# A nanobody against 6-carboxy-5,6,7,8-tetrahydropterin synthase

This site on 6-carboxy-5,6,7,8-tetrahydropterin synthase from Thermoflavifilum mixes hydrophobic side chains with acidic, basic and polar ones across helices, loops and a strand. A binder has to cover the greasy surface without stranding charged groups away from water or a partner. All structures and binding outcomes here come from computation, and none has been measured.

Target sequence: MNRVRVTRVFHFEAAHALYGYDGKCRHIHGHGYELHVTLMGEPLQDPSHPKQGMVMDFGDIKQCIQQHIIEQFDHALLLCKHTPFIELADALQQHTDRIVWLDYTPTCENLVIDFARRIQSVLPAHVQLHHLTLYETPSSYASWYAEDQPA

Starting nanobody: QVQLQESGGGLVQAGGSLRLSCAASERISSLESMGWFRQAPGREREFLAQIRWSDGRTYYAESVKDRTTISRDNAKNTVYLEMNNLNADDTGIYFCAALKRIPGKPNSLSLYWGQGTQVTVSS

A model of the two together, with the target as the first chain:
């Protein structure tokens, strides 16, 4: 049995604001996010399977991450709905559909946790999410590892 | 269409407690959450507490979490706010809010406000 990790990299741009933060991040500002998705599993062994030899087809990985993360977050404004920012909802929504109202403060750490949950809910049974790394700048990132989580 | 009615405001002695309620005029379809905000004179409206309707999970502003409780009565479409150990900084208008999901726009919310109820804390 050989278990292999496969990684695909995605990019999206989003703005956010961290309500109540004691620095500049309390203001609306943007990042070019880079998401590294690492999956793990045994390559399919059935010689008659159209995807034999793969943990998961990179095209299928692309479609999965695009559909469940990138399409929602790319070019969006990310705001916590448990803050006074919700007062802006009607006014903002008159001018844009690209708002994501979140149950949490949209820090890099919280985003990567949310992304892990979204990905785990849609992966095939034979494929595991090994880890995610989300860069909010070229030098600043947060990582989520499955092995770090409680059983 | 949906109207929110706050009650329980008024004059309160410093160190006392407030207990507010907010009833929706009708059951709100696609209700995401209900909660409370307040606005002191000359300041921006401030989030206090919210309860997610699907599972009852509560969220509190850090500044008030130690003395504040939000609760609900699902059958009466009513949310409650209790806040203890009041001081002059708690004076303001307290607003009930309801968040409704918009059909066909999964990332959008519709926000409904009550008219507000005045709470005045005296020494």
């Amino acid at each position: 049995m050989n278990r292999v990790r496969v990684t695909r990299v995605f990019h999206f741009e989003a703005a956010h604001a961290l309500y109540g933060y004691d620095g500049k991040c309390r203001h609306i500002h943007g990042h070019g996010y880079e998401l590294h998705v690492t999956l793990m599993g045994e390559p399919l062994q059935d010689p008659s399977h159209p995807k034999q030899g793969m943990v998961m087809d990179f095209g299928d990985i692309k479609q999965c991450i695009q559909q469940h993360i990138i399409e929602q977050f790319d070019h969006a404004l990310l705001l916590c709905k448990h803050t006074p920012f919700i007062e802006l909802a009607d006014a903002l929504q008159q001018h844009t559909d690209r708002i994501v109202w979140l149950d949490y403060t949209p820090t890099c750490e919280n985003l990567v946790i949310d992304f892990a949950r979204r990905i785990q809910s849609v992966l095939p049974a034979h494929v595991q999410l090994h880890h995610l790394t989300l860069y909010e700048t070229p030098s600043s990132y947060a990582s989520w590892y499955a092995e770090d989580q409680p059983a | 269409q949906v109207q929110l009615q706050e009650s329980g405001g008024g004059l309160v002695q410093a160190g006392g407690s407030l207990r507010l309620s907010c009833a929706a005029s009708e059951r709100i379809s696609s209700l995401e959450s209900m909660g409370w905000f307040r606005q002191a004179p000359g300041r921006e409206r401030e989030f206090l507490a919210q309860i997610r309707w699907s599972d009852g999970r509560t969220y509190y502003a850090e500044s008030v979490k130690d003395r504040t409780t939000i609760s609900r009565d699902n059958a009466k479409n009513t949310v409650y706010l209790e806040m203890n150990n009041l001081n002059a900084d708690d004076t303001g208008i307290y607003f009930c809010a309801a968040l409704k999901r918009i059909p066909g726009k999964p990332n959008s919310l519709s926000l409904y406000w009550g008219q507000g109820t005045q709470v005045t804390v005296s020494s």

Residues are numbered sequentially along each chain, not by an antibody convention. Every mutation is in the binder, and each variant is built from and compared with the incumbent, the best design so far.

At the outset, binder framework residues F37, R45, F47 and W113 lie against the target's stretch from H82 to E87. The binder's CDR1 meets target K81, CDR2 meets H82 and D103, and CDR3 reaches I86, Q93 and W101.

## CDR3 and the tip of CDR2

What happens with W53L in CDR2 and N107L in CDR3?

Result: Predicted binding is far weaker, and the starting design remains the incumbent. Binder W53 has no steady target contact, while N107 only grazes target Q72, I99 and W101. The variant has no reliable docked position, and such sparse contacts do not explain why.

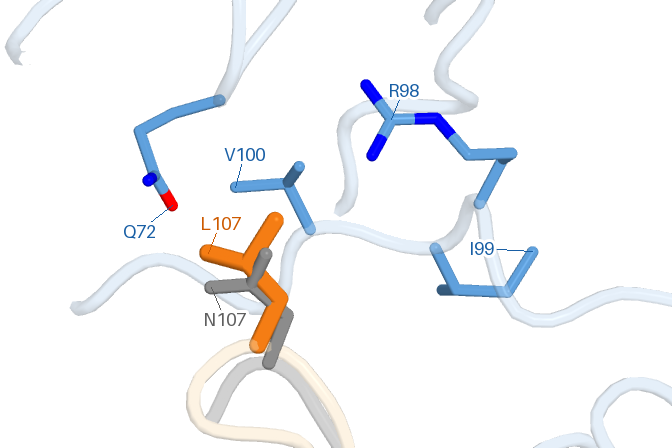
N107L near target Q72, R98, I99 and V100, with the old side chain gray, the new one orange and target residues blue. In every panel, a dashed line is a polar contact in that particular model; the text follows the consensus of the predictions, so the two can differ.

How do N107I and L109F, both in CDR3, fare?

Result: The pair is predicted to bind much more weakly and is dropped. Binder L109 rests on target W101 and hydrogen-bonds through its backbone to Q93, but the variant cannot be placed with confidence. The larger ring may crowd that spot, or position 107 may suit a polar residue.

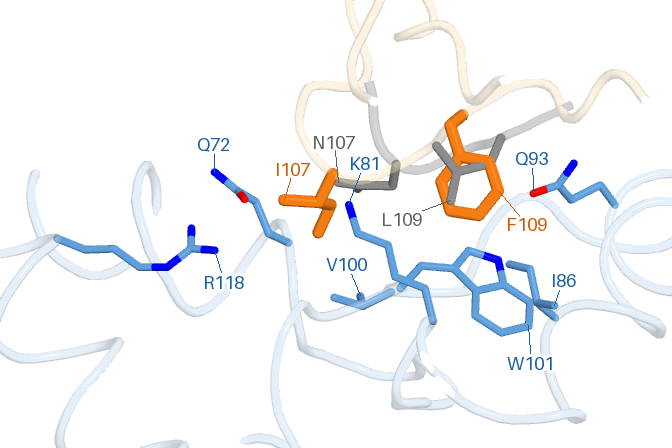
L109F and N107I with target residues including Q72, I86, Q93 and W101.

What does N107L do alongside L111E in CDR3?

Result: This variant comes out far behind in the prediction, with no convincing pose. Binder L111 lies against target I86, so glutamate would put a charge beside a hydrocarbon and near acidic E87. That is a plausible cost, but N107L could also be responsible.

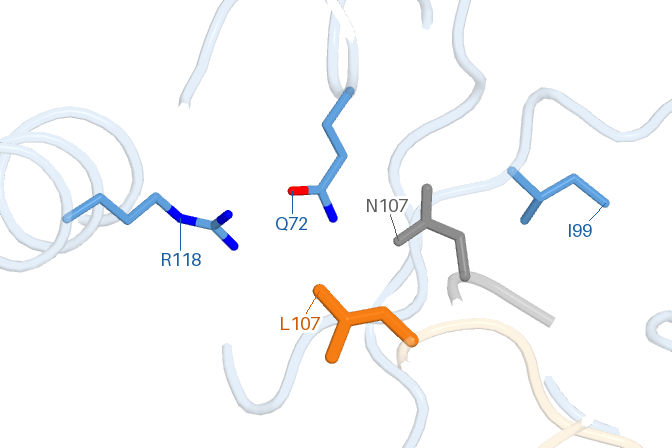
N107L near target Q72, I99 and R118, with the variant laid onto the earlier design's pose.

What follows from K105Y and S108T in CDR3?

Result: They are predicted to diminish binding sharply, so the incumbent stays. Binder K105 has no lasting contact and S108 just brushes target Q93. The variant gives up a positive charge and adds bulk, but it has no dependable pose to show whether either matters.

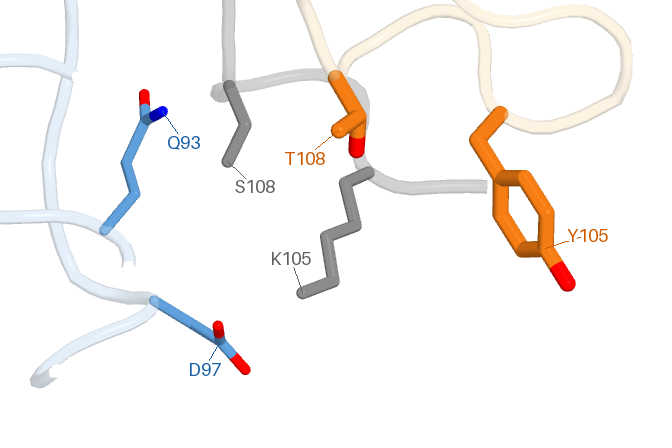
S108T and K105Y near target Q93 and D97, with the variant laid onto the earlier design's pose.

## CDR2 beside target H82

What is the effect of Y59F in CDR2?

Result: It is predicted to boost binding and becomes the incumbent. The tyrosine lies against target H82, and the phenylalanine keeps that contact while also meeting D103. Removing a hydroxyl with no evident target partner may let the ring settle more snugly.

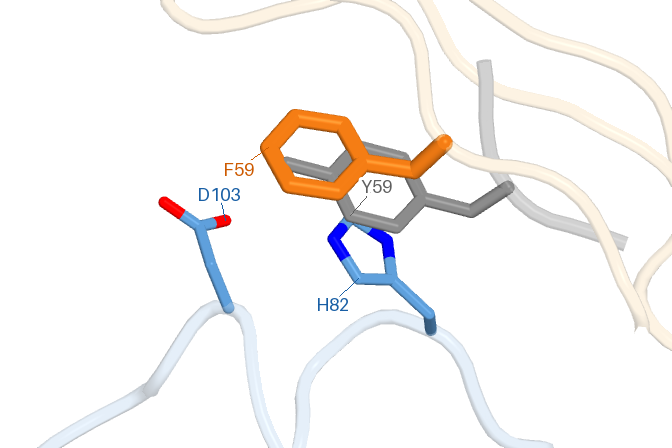
Y59F beside target H82 and D103.

What about F59L at the same position?

Result: Predicted binding is much weaker, and F59 is kept. The phenylalanine's packing against target H82 and D103 gives way to an uncertain pose. Leucine is also hydrophobic, so the flat face and reach of an aromatic ring probably matter here.

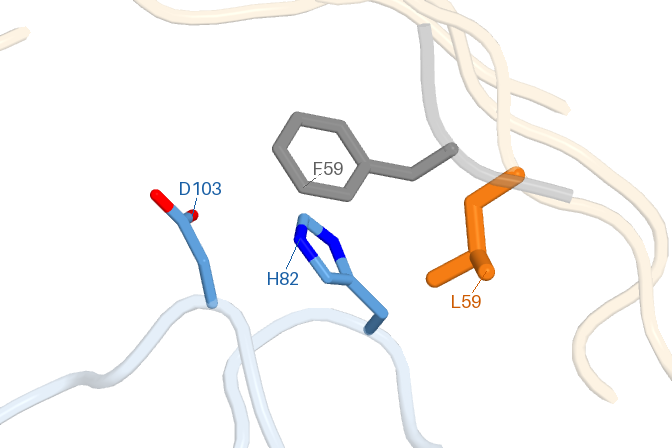
F59L beside target H82 and D103.

## CDR1 and CDR3 from target K81 to D97

How does E32W in CDR1 combine with L109M in CDR3?

Result: The variant falls far behind in the prediction and is set aside. Tryptophan cannot reproduce binder E32's salt bridge to target K81, and methionine puts a more flexible chain where L109 meets target W101. No trustworthy pose emerges, and either mutation could be the cause.

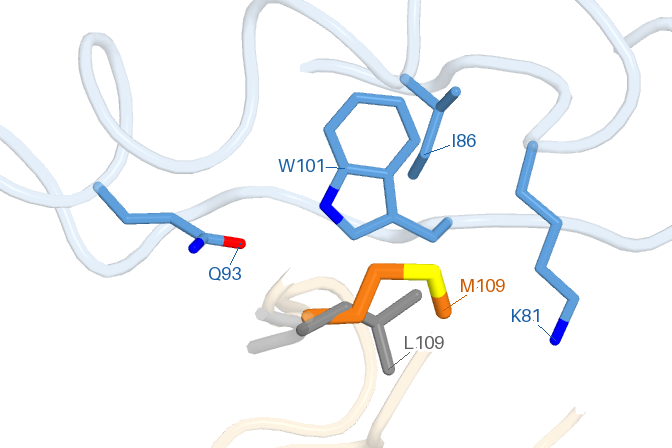
L109M among target K81, I86, Q93 and W101, with the variant laid onto the earlier design's pose.

What does L111F do in CDR3?

Result: It is predicted to bind more weakly, so leucine stays. In the incumbent, binder L111 touches target I86 and E87, whereas the phenylalanine touches only I86. The extra bulk buys no new contact and may sit awkwardly against this helix.

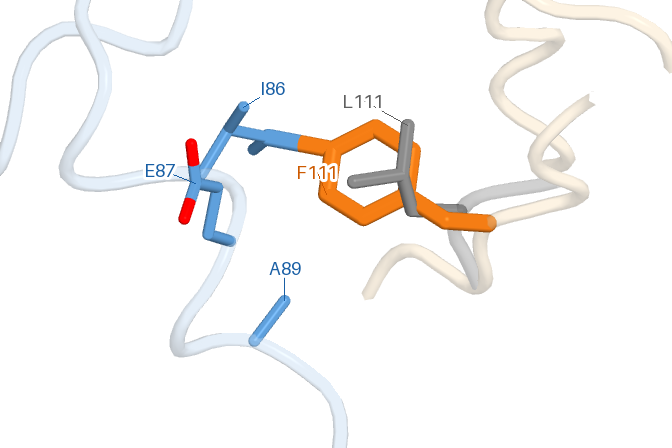
L111F near target I86, E87 and A89.

How does S108H in CDR3 fare?

Result: Predicted binding is stronger, and this variant takes over as incumbent. The serine lies against target Q93 alone. Histidine keeps that contact, extends to target D97 and hydrogen-bonds to its backbone, while binder K105 gains a salt bridge to D97. A longer polar side chain seems to draw this target loop into the interface.

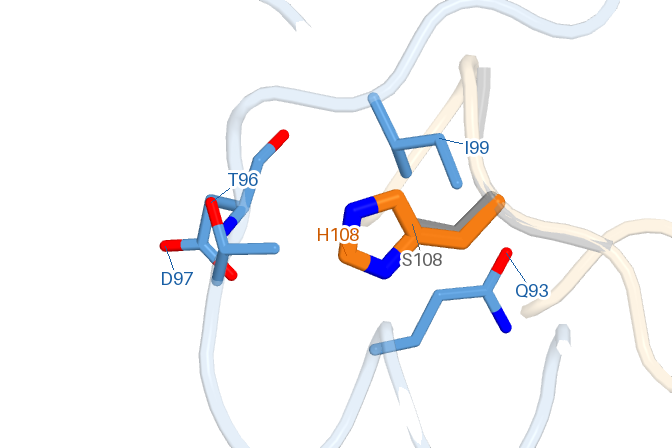
S108H with target Q93, T96, D97 and I99.

What happens with E32Y in CDR1?

Result: It is predicted to diminish binding greatly and is not kept. Binder E32 pairs with target K81, and the tyrosine variant has no well-defined pose. Since this mutation is made alone, position 32 is clearly sensitive in the prediction. Loss of the charge pair, added aromatic bulk or both would also fit the E32W variant.

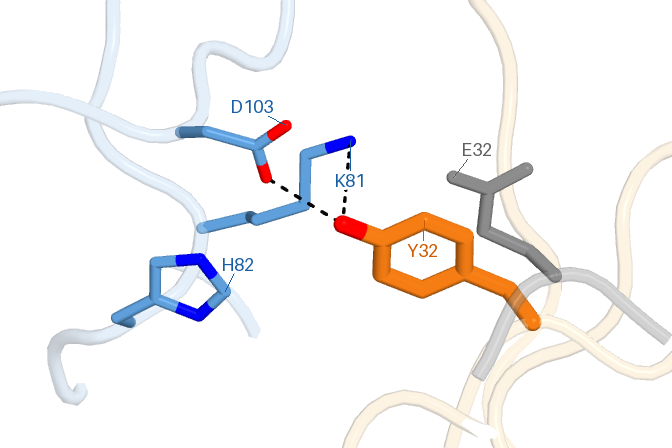
E32Y near target K81, H82 and D103.

What comes of L99F and N107P in CDR3?

Result: The pair is predicted to bind far more weakly, leaving the incumbent unchanged. Binder L99 sits against target I86, and N107 skims target Q93, I99 and W101. The variant cannot be docked reliably. Phenylalanine may overfill the space beside I86, or proline may constrain the loop unfavorably.

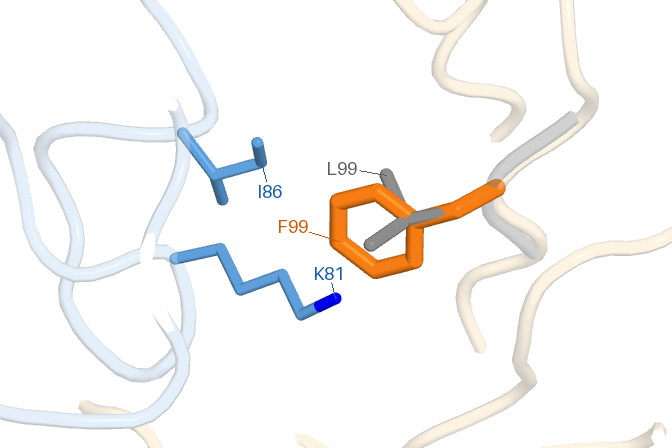
L99F near target K81 and I86, with the variant laid onto the earlier design's pose.

## CDR2 and CDR3 around target H82 and I86

How do Q50N in CDR2 and L109I in CDR3 fare together?

Result: They come out ahead in the prediction, and both are carried forward. The shorter N50 still lies against target H82, though the glutamine's hydrogen bond is absent in this model. Binder I109 keeps the W101 contact and the backbone bond to Q93, and adds target I86. A better hydrophobic fit is plausible, but neither mutation is tested alone.

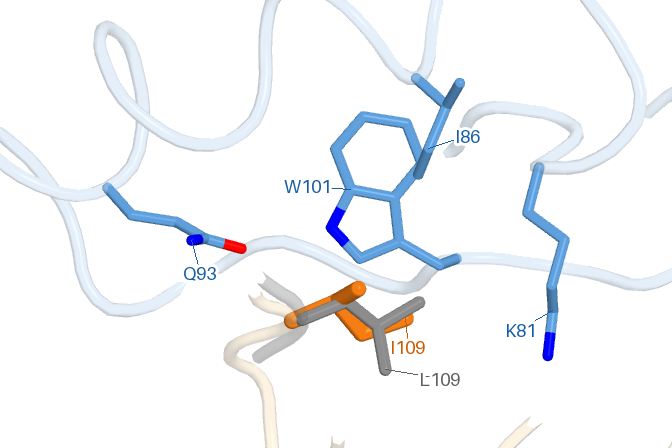
L109I among target K81, I86, Q93 and W101.

What follows from R57K in CDR2 and L111P in CDR3?

Result: The variant is predicted to bind more tightly and becomes the incumbent. Neither arginine nor lysine at binder position 57 holds a steady target contact. P111 keeps the leucine's contact with target I86 but not E87, which binder W113 also leaves.

Nearby, binder N107 and S110 gain hydrogen bonds to target Q72 and D90, respectively. Binder H108 now bonds to the backbone of target D97 in place of the D97 side chain and T96 backbone. Proline may hold CDR3 in a helpful shape, although a contribution from R57K cannot be excluded.

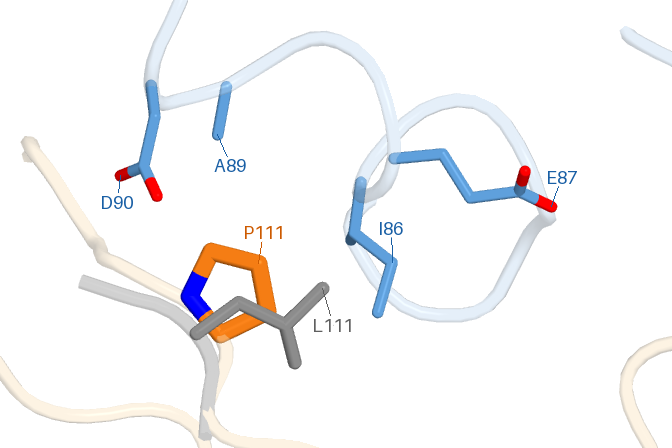
L111P near target I86, E87, A89 and D90.

What do F59M in CDR2 and L99Y in CDR3 do?

Result: Predicted binding is far weaker, so neither is adopted. In the incumbent, F59 covers target H82 and D103 and L99 meets K81 and I86, while the variant has no credible pose. It echoes earlier variants that remove the ring at 59 or add one at 99, and either change may be costly.

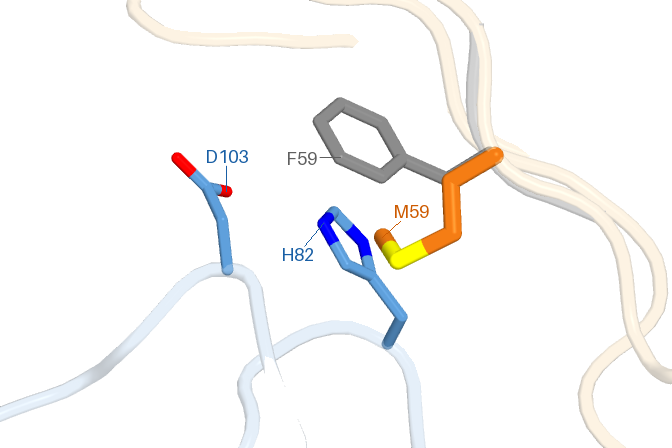
F59M near target H82 and D103, with the variant laid onto the earlier design's pose.

## The loops around target D97 and D103

What is the effect of R52H in CDR2?

Result: Predicted binding is about the same, and the incumbent keeps R52. The arginine's salt bridge to target D103 becomes a hydrogen bond from histidine. Elsewhere, binder I109 picks up contacts with target K81 and I86, and F37 loses T83. A direct polar bond to D103 may be enough without a full positive charge.

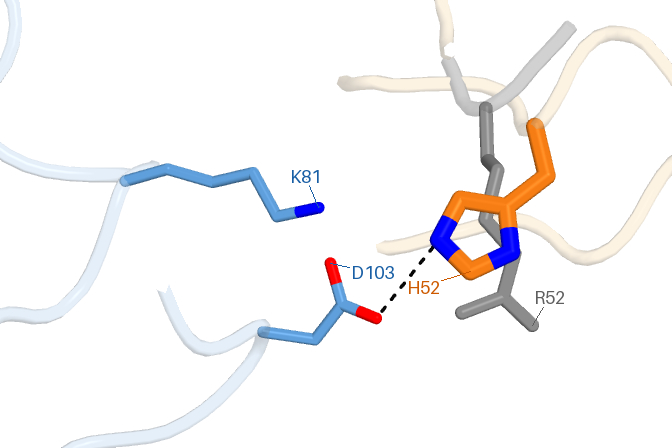
R52H near target K81 and D103.

How do L99S and K105R in CDR3 fare?

Result: They come out behind in the prediction and are dropped. Serine loses the leucine's contacts with target K81 and I86, while arginine preserves the lysine's salt bridge to D97. Binder I109 gains contact with K81 and I86, and P111 with A89, but F37 loses T83 and N107 loses its bond to Q72. The missing leucine is the likelier cause, though it is not isolated.

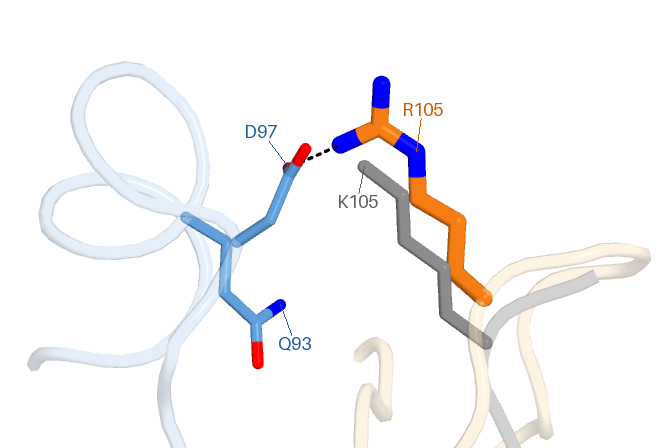
K105R near target Q93 and D97.

What happens with I102S in CDR3?

Result: The prediction is essentially unchanged, so the incumbent stands. Binder I102 only grazes target Q93, and serine has no persistent contact. Binder H108 shifts its bond from the backbone of target D97 to the side chain, N107 loses its bond to Q72, and I109 and W113 gain contact with I86 and E87, respectively. Position 102 appears peripheral.

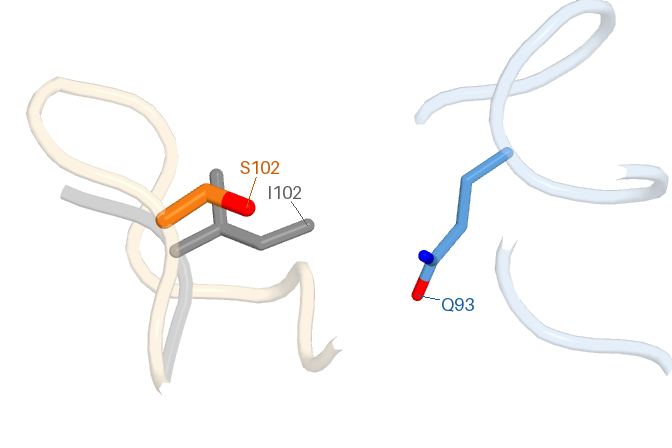
I102S near target Q93.

What does R52Q do in CDR2?

Result: It is predicted to diminish binding, and arginine stays. The salt bridge to target D103 is lost, and glutamine scarcely reaches that residue. Added contacts from binder I109 to target K81 and I86, and from W113 to E87, do not compensate. Taken with R52H, this suggests that keeping a direct bond to D103 is what counts.

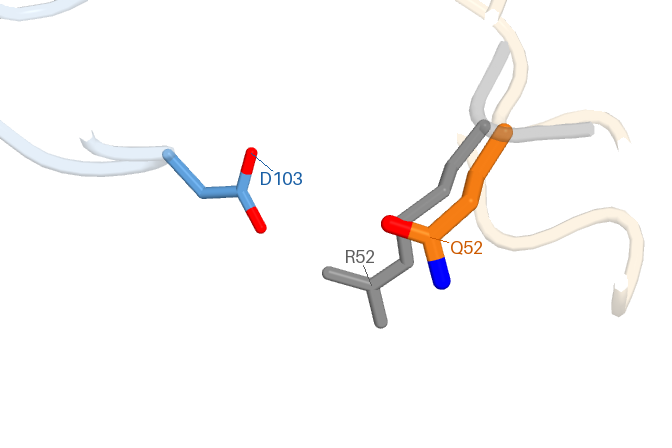
R52Q near target D103.

## The resulting interface

The best design carries Q50N, R57K, Y59F, S108H, L109I and L111P. It is predicted to bind far more tightly than the starting nanobody, with a confidently modelled interface. In that model, binder N50 does hydrogen-bond to target H82, and framework E44 bonds to target Y19.

Final nanobody: QVQLQESGGGLVQAGGSLRLSCAASERISSLESMGWFRQAPGREREFLANIRWSDGKTFYAESVKDRTTISRDNAKNTVYLEMNNLNADDTGIYFCAALKRIPGKPNHISPYWGQGTQVTVSS

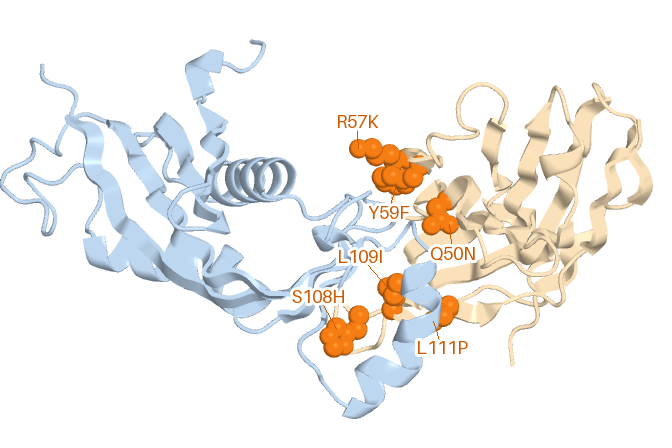
The whole final complex, with the target pale blue, the binder pale orange and side chains that differ from the start as orange spheres.

## What this target wants from a binder

The predictions favor compact hydrophobic side chains around target I86 and W101. Binder L99, P111 and framework F37 and W113 gather on I86, while I109 covers W101. At target H82, they favor an aromatic ring at binder position 59, phenylalanine over tyrosine, accompanied by F47 and N50.

Around these contacts, the predictions favor matched polar partners: acidic E32 for target K81, arginine or histidine at 52 for D103, and a basic residue at 105 for D97. Histidine at 108 reaches target Q93 and D97, while N107 and S110 offer hydrogen bonds to Q72 and D90.

The clearest changes to avoid, each predicted to weaken binding alone, are tyrosine at binder position 32, glutamine at 52, leucine at 59 and phenylalanine at 111. Aromatics at 99 or 109, serine at 99, glutamate at 111 and nonpolar residues at 107 also appear in variants with weaker predicted binding, but always with another mutation, so those cautions are less certain.